# Substitutions in a nanobody designed against an RNA polymerase sigma factor

The target is an RNA polymerase sigma factor from Lachnospiraceae, possibly a single domain of it.

Target sequence: MAEEEKLLMRLKNRKRNAIDEAIEVYTPYLSTVLYNMLGNRLPKEDIEEILSDVFVTLWKNADTIDLEKGTLRAYLAAVARNFALKN

Starting nanobody, numbered sequentially along the chain: QVQLQESGGGLVQPGGSLRLSCAASGSISSILLSGWYRQTPGNQRELVATITSGGKTRYADSLKGRFTISRENAENTVYLQMNSLKPEDTAIYYCKYLILDDSDDLDLYWGQGTQVTVSS

Predicted structure:
Amino acid sequence: MAEEEKLLMRLKNRKRNAIDEAIEVYTPYLSTVLYNMLGNRLPKEDIEEILSDVFVTLWKNADTIDLEKGTLRAYLAAVARNFALKN
Amino acid sequence: QVQLQESGGGLVQPGGSLRLSCAASGSISSILLSGWYRQTPGNQRELVATITSGGKTRYADSLKGRFTISRENAENTVYLQMNSLKPEDTAIYYCKYLILDDSDDLDLYWGQGTQVTVSS
Repeated sequence: MAEEEKLLMRLKNRKRNAIDEAIEVYTPYLSTVLYNMLGNRLPKEDIEEILSDVFVTLWKNADTIDLEKGTLRAYLAAVARNFALKN
Repeated sequence: QVQLQESGGGLVQPGGSLRLSCAASGSISSILLSGWYRQTPGNQRELVATITSGGKTRYADSLKGRFTISRENAENTVYLQMNSLKPEDTAIYYCKYLILDDSDDLDLYWGQGTQVTVSS
């Protein structure tokens, strides 16, 4: 929680190492979310493509994310699910 | 503008080795994720390997142990060492980069592809 707040603050301040950290921290979690949701219906390469799109979205929309309404993990999972469902 | 250039493909006999390279040039602040994908006619692209800016690697399960992804930060280049090549490795190999440019834009870039043919 405090770690997510610090990371999001750095993303809002456009600190370039923040997006690197987000990729390292959240890729294992988001991979598991997507695999459990869609792994038998989607190839692994689709999961990797969705992850890239999620991090592009995070970087572009960091200013709009509000942790009073949920966690950064929950936000990222929702974005990932939305990309997965667009098929 | 970012440009990717793959090289190192070609014709090789079964059991042989090839080393693919993908050099990125242009307005690059950092390369956050790099990877190799491959495609055969009539099929979707499939993941081969990825590497993060911190050096963490991930491989397709079927290729583990035969292929090694690595990167050279000073040259913005990612490599795929392919050993013990089999006819089923015949494909067009594409590199992919997730790049943060000098203008703070984060985007995906794909190479044009390099042909690898494994045949007796």

All structures and outcomes here come from computed predictions, not from measurements of binding.

## 1. Leu108Trp

Leu108, in the binder's CDR3, rests against the target's Ser52. Leu108Trp is predicted to render the binder less potent than the starting sequence, which remains the working design. The variant has no reliable pose, so its contacts cannot be read. The large indole ring may be hard to accommodate here.

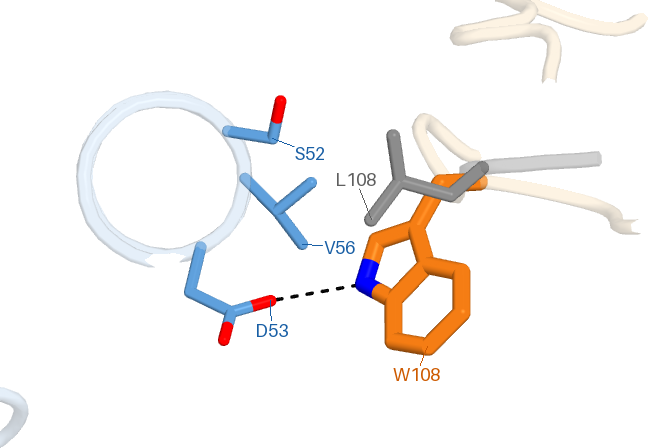
Leu108Trp near target Ser52, Asp53 and Val56, with the old side chain gray, the new one orange and target residues blue. Here and below, any dashes link polar atoms that lie close in one sampled model; the text counts only contacts that most of the models share.

## 2. Leu100Glu

The binder's Leu100, also in CDR3, packs against target Arg16 and Trp59. Introduced into the binder, Leu100Glu severely compromises the predicted affinity and is dropped. No dependable placement emerges. Although glutamate could in principle pair with arginine, this site probably needs leucine's nonpolar surface against the tryptophan ring and the arginine's aliphatic stem.

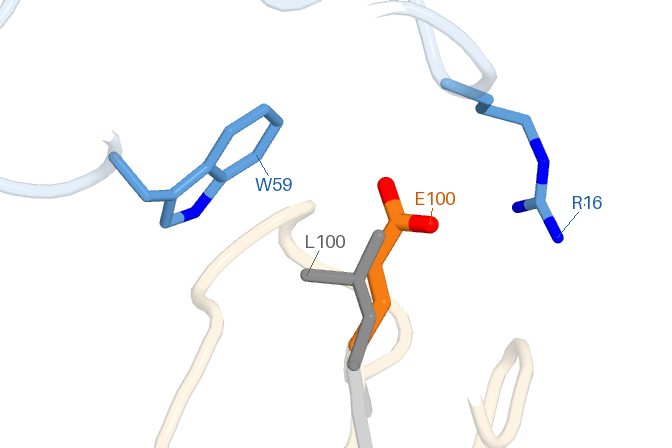
Leu100Glu with target Arg16 and Trp59.

## 3. Gly54Leu

Gly54, in the binder's CDR2, only grazes target Glu24. The Gly54Leu variant is predicted to bind about as well as the working design and is not kept. Leucine does lie against Glu24, so there is room for a side chain, but a hydrocarbon presumably gains little beside a carboxylate.

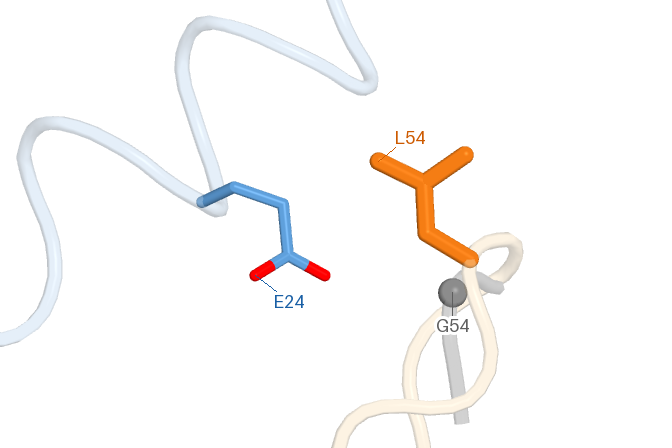
Gly54Leu beside target Glu24.

## 4. Asp101Ser

Asp101, in the binder's CDR3, makes a backbone hydrogen bond to target Arg16. Our model estimates that Asp101Ser leaves binding essentially unchanged, so aspartate stays. Serine makes the same bond, which likely explains the tolerance: a main-chain contact can survive a change of side chain.

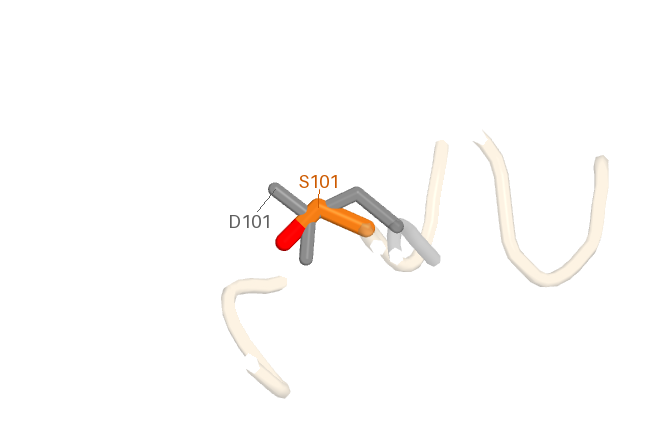
Asp101Ser, with no target residue near enough to be drawn.

## 5. Leu33Ile

Leu33, in the binder's CDR1, has only a glancing contact with target Ser52. The binder with Leu33Ile is predicted to outbind the working design and takes its place. Isoleucine packs against target Ile23. The two isomers are equally large, so the gain probably comes from shape, with earlier branching bringing nonpolar surface to a hydrophobic partner.

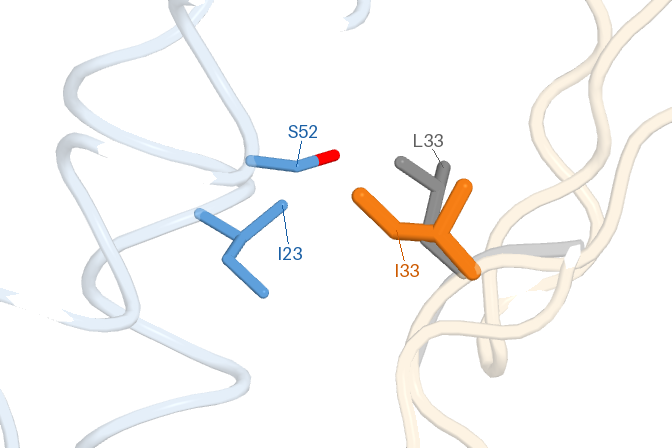
Leu33Ile with target Ile23 and Ser52.

## 6. Leu100Phe + Leu106Ser

In the binder's CDR3, Leu100 contacts target Arg16 and Trp59, while Leu106 sits against target Ile19, Val56 and Trp59. Under Leu100Phe + Leu106Ser, predicted binding is far worse, and the pair is discarded. The model cannot place this variant with confidence. Serine may leave a hydrophobic patch uncovered, and phenylalanine may fit poorly, but their effects cannot be separated.

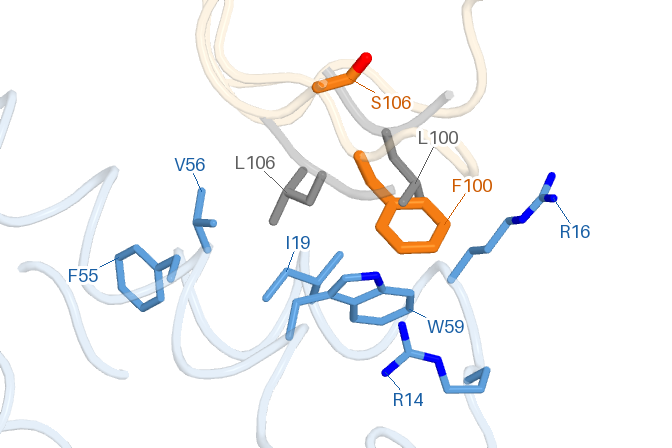
Leu100Phe + Leu106Ser laid onto the earlier design's pose, with target Arg14, Arg16, Ile19, Phe55, Val56 and Trp59.

## 7. Leu108Phe

The binder's Leu108 still lies against target Ser52. Leu108Phe is expected to make the binder less potent than the working design, so leucine is retained. Phenylalanine also packs on Ser52, and the contacts alone do not explain the loss. Together with the tryptophan result, it suggests that aromatic bulk suits this polar spot poorly.

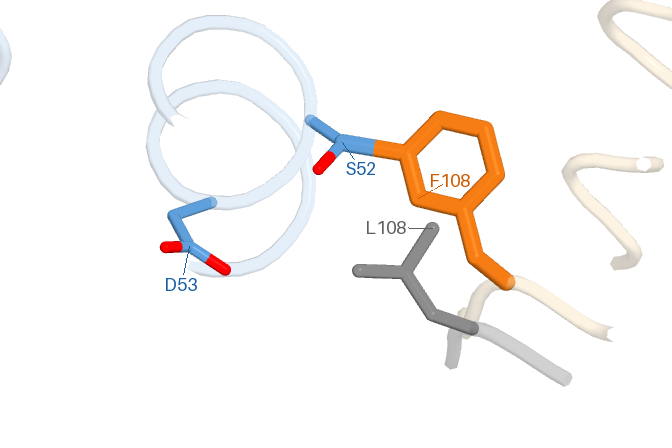
Leu108Phe near target Ser52 and Asp53.

## 8. Lys56Ser

Lys56, in the binder's CDR2, has no persistent contact with the target. Introducing Lys56Ser improves the predicted affinity, and the substitution joins the working design. Serine forms a hydrogen bond to target Glu24. A short hydroxyl side chain plausibly meets this carboxylate more readily than a long, flexible lysine, despite the lysine's complementary charge.

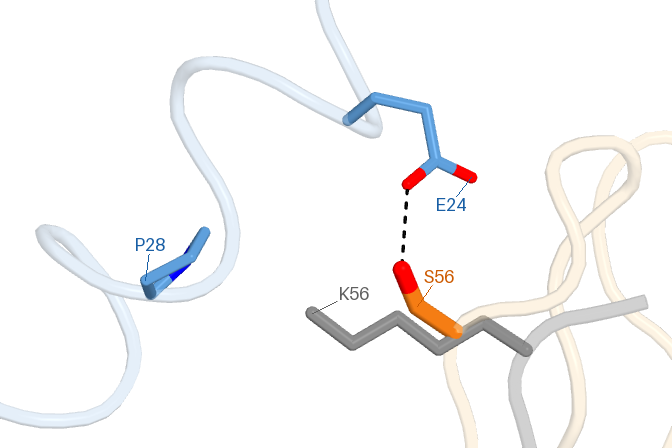
Lys56Ser with target Glu24 and Pro28.

## 9. Lys96Arg + Leu100Val

In the binder's CDR3, Lys96 brushes target Ser52, and Leu100 lies against target Arg16 and Trp59. The Lys96Arg + Leu100Val variant is modelled as a weaker binder than the working design and is set aside.

Arg96 gains a hydrogen bond to Ser52, but Val100 loses Arg16 and scarcely reaches Trp59. Elsewhere, binder Ser29 stops packing on Arg16, while binder Thr52 and Asp104 gain packing on target Glu24 and Trp59, respectively. Valine's shorter reach is a plausible cause, though neither substitution is tested alone.

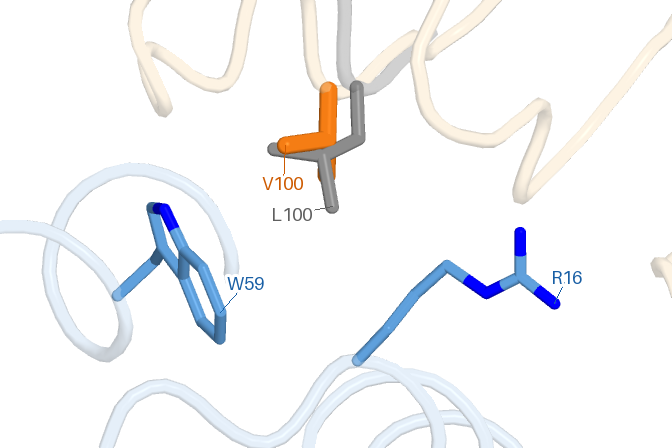
Leu100Val with target Arg16 and Trp59.

## 10. Gly54Arg + Tyr59Gln

In the working design's CDR2, Gly54 now makes a backbone hydrogen bond to target Glu24, and Tyr59 lightly contacts target Lys44. Our model estimates that Gly54Arg + Tyr59Gln boosts binding, and both are carried forward.

Arg54 stretches across target Asp20, Glu21 and Glu24, forming a salt bridge with Asp20. Gln59 stays marginal to Lys44. A positive charge on this acidic patch offers something leucine could not, but without single variants the gain belongs to the pair.

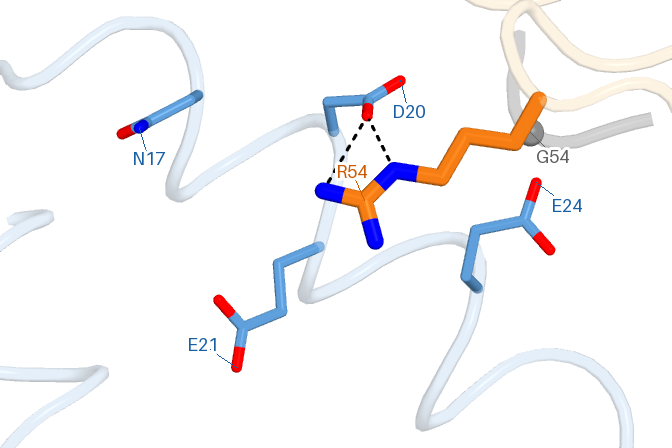
Gly54Arg with target Asn17, Asp20, Glu21 and Glu24.

## 11. Leu108Asp

Binder Leu108 continues to pack against target Ser52. The binder with Leu108Asp outbinds the working design in the prediction and replaces it. Aspartate hydrogen-bonds to Ser52, although it also brings a negative charge close to target Asp53. The bond apparently outweighs the repulsion. Across leucine, both aromatics and aspartate, this site seems to reward a small polar partner over bulk.

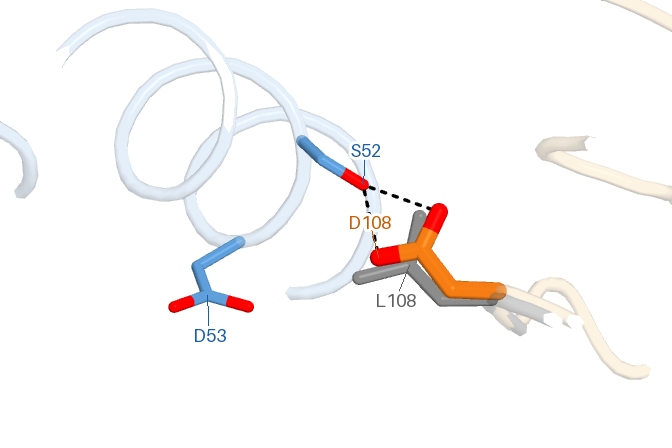
Leu108Asp near target Ser52 and Asp53.

## 12. Ser29Ile

Ser29, in the binder's CDR1, hydrogen-bonds to target Arg16. Under Ser29Ile, predicted binding is roughly unaffected, and serine is kept. Isoleucine packs against Arg16 instead, and binder Thr50 picks up contact with target Glu48. The new packing may simply offset the lost bond.

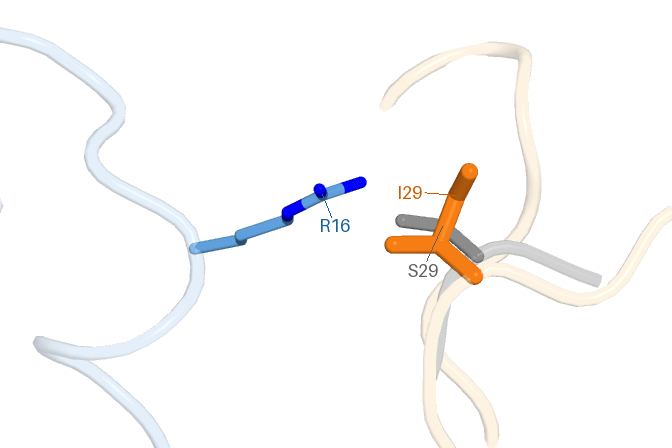
Ser29Ile beside target Arg16.

## 13. Arg58Ile

Arg58, in the binder's CDR2, packs against target Thr27 and Glu48, hydrogen-bonds to Ser31 and forms a salt bridge with Glu48. Arg58Ile is predicted to render the binder less potent, so the working design keeps arginine. Isoleucine holds no lasting contact, and the binder's framework Leu47 also loses its packing on Glu48. The site likely depends on arginine's length and charged, hydrogen-bonding tip.

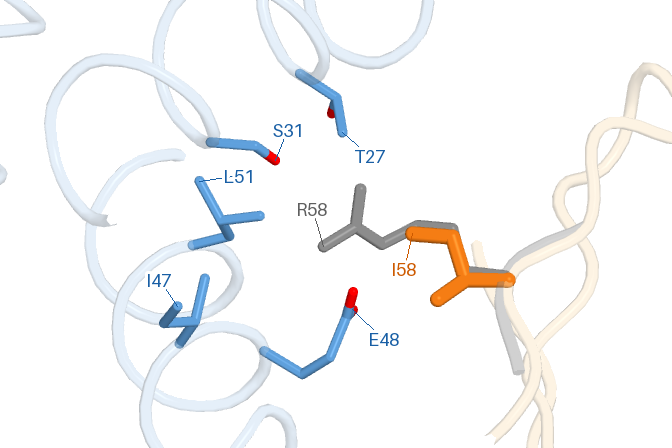
Arg58Ile with target Thr27, Ser31, Ile47, Glu48 and Leu51.

## 14. Ser29Arg + Arg54Lys

Binder Ser29 bonds to target Arg16, while binder Arg54 spans target Asp20, Glu21 and Glu24 and pairs with Asp20. Introduced together, Ser29Arg + Arg54Lys compromise the computed affinity, and neither is adopted.

Arg29 hydrogen-bonds to the backbone of target Arg14 and packs on Arg16, placing like charges close together. Lys54 touches only Glu24, and binder Thr52 loses its packing there. Repulsion, the missing salt bridge or both could be responsible.

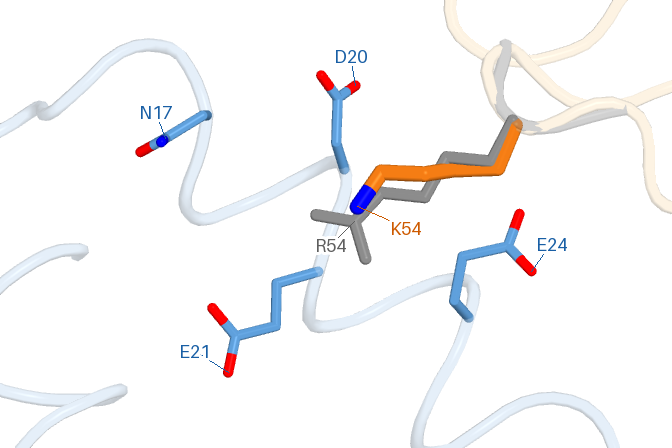
Arg54Lys with target Asn17, Asp20, Glu21 and Glu24.

## 15. Leu32Ala

Leu32, in the binder's CDR1, packs against target Ile19, Asp20 and Ile23. The Leu32Ala variant is predicted to differ little from the working design in binding, and leucine stays. Alanine only skims Asp20 and Ile23. The contacts do not explain why this costs so little, a reminder that a residue can touch the target without being essential.

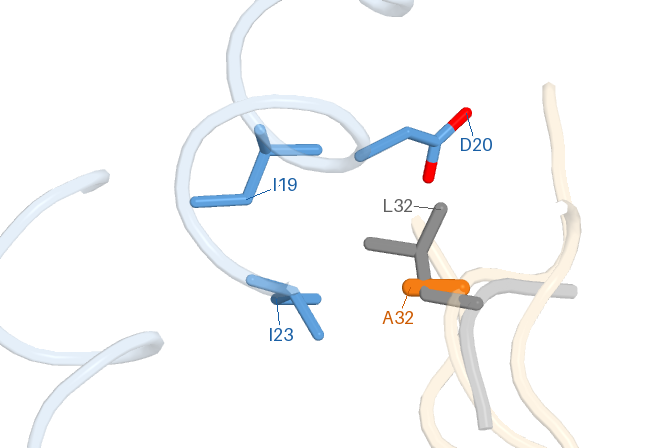
Leu32Ala with target Ile19, Asp20 and Ile23.

## 16. Ser56Asp + Asp108Leu

Binder Ser56 hydrogen-bonds to target Glu24, and binder Asp108 bonds to target Ser52 near Asp53. Our model estimates that Ser56Asp + Asp108Leu diminishes binding, so the working design stands.

Asp56 makes no stable contact, and Leu108 returns to packing on Ser52. Binder Thr52 loses its bond and packing with Glu24, while binder Arg54 gains a salt bridge to Glu24 but stops packing on target Asp20. An added carboxylate may unsettle CDR2 on this acidic surface, although design 11 suggests that restoring leucine also contributes.

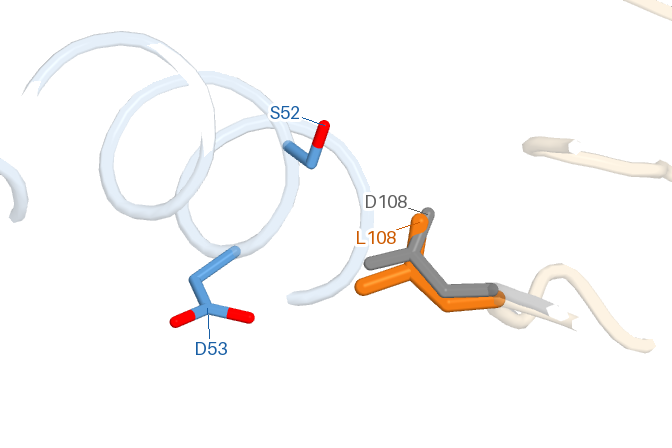
Asp108Leu near target Ser52 and Asp53.

## The final design

The best overall is design 11, which carries Leu33Ile + Gly54Arg + Lys56Ser + Tyr59Gln + Leu108Asp. It is predicted to bind far better than the starting nanobody, with a confidently modelled interface.

Final sequence: QVQLQESGGGLVQPGGSLRLSCAASGSISSILISGWYRQTPGNQRELVATITSRGSTRQADSLKGRFTISRENAENTVYLQMNSLKPEDTAIYYCKYLILDDSDDLDDYWGQGTQVTVSS

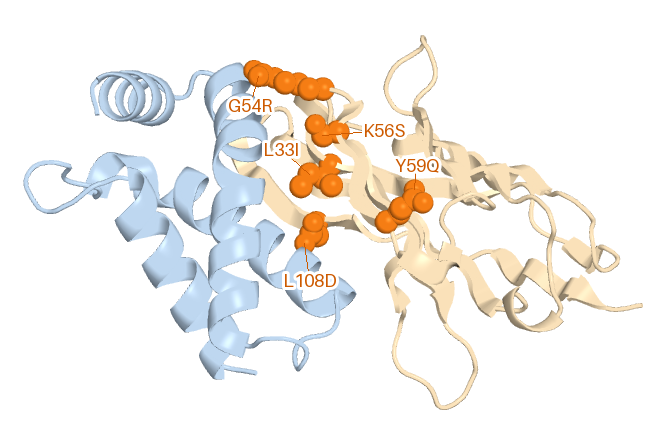
The whole final complex, with the target pale blue, the binder pale orange and side chains that differ from the start as orange spheres.

## What this target wants from a binder

The predictions favor aliphatic side chains on the target's nonpolar surfaces: binder Leu100 against Arg16 and Trp59, Leu106 against Ile19, Val56 and Trp59, and Ile33 against Ile23. Every variant replacing Leu100 fares worse, though only glutamate is tested alone.

On the target's acidic surfaces, they favor arginine and small hydrogen-bond donors in CDR2. Binder Arg58 pairs with Glu48, and Ser56 bonds to Glu24. Binder Arg54 pairs with Asp20, although its benefit is seen only alongside Gln59. At binder position 108, they favor aspartate, which bonds to target Ser52.

Other binder contacts are present but never varied: Thr52 with Glu24, Ser53 with Asp20, Asp104 with Trp59, and framework Tyr37, Leu47 and Asp61 around Lys44, Glu45 and Glu48. Binder positions 29, 32 and 101 tolerate isoleucine, alanine and serine, respectively.

The predictions argue against aromatics at binder position 108, an acid at 100 and a short hydrophobe at 58. On evidence from paired substitutions only, they also discourage valine or phenylalanine at 100, serine at 106, arginine at 29, lysine at 54 and aspartate at 56.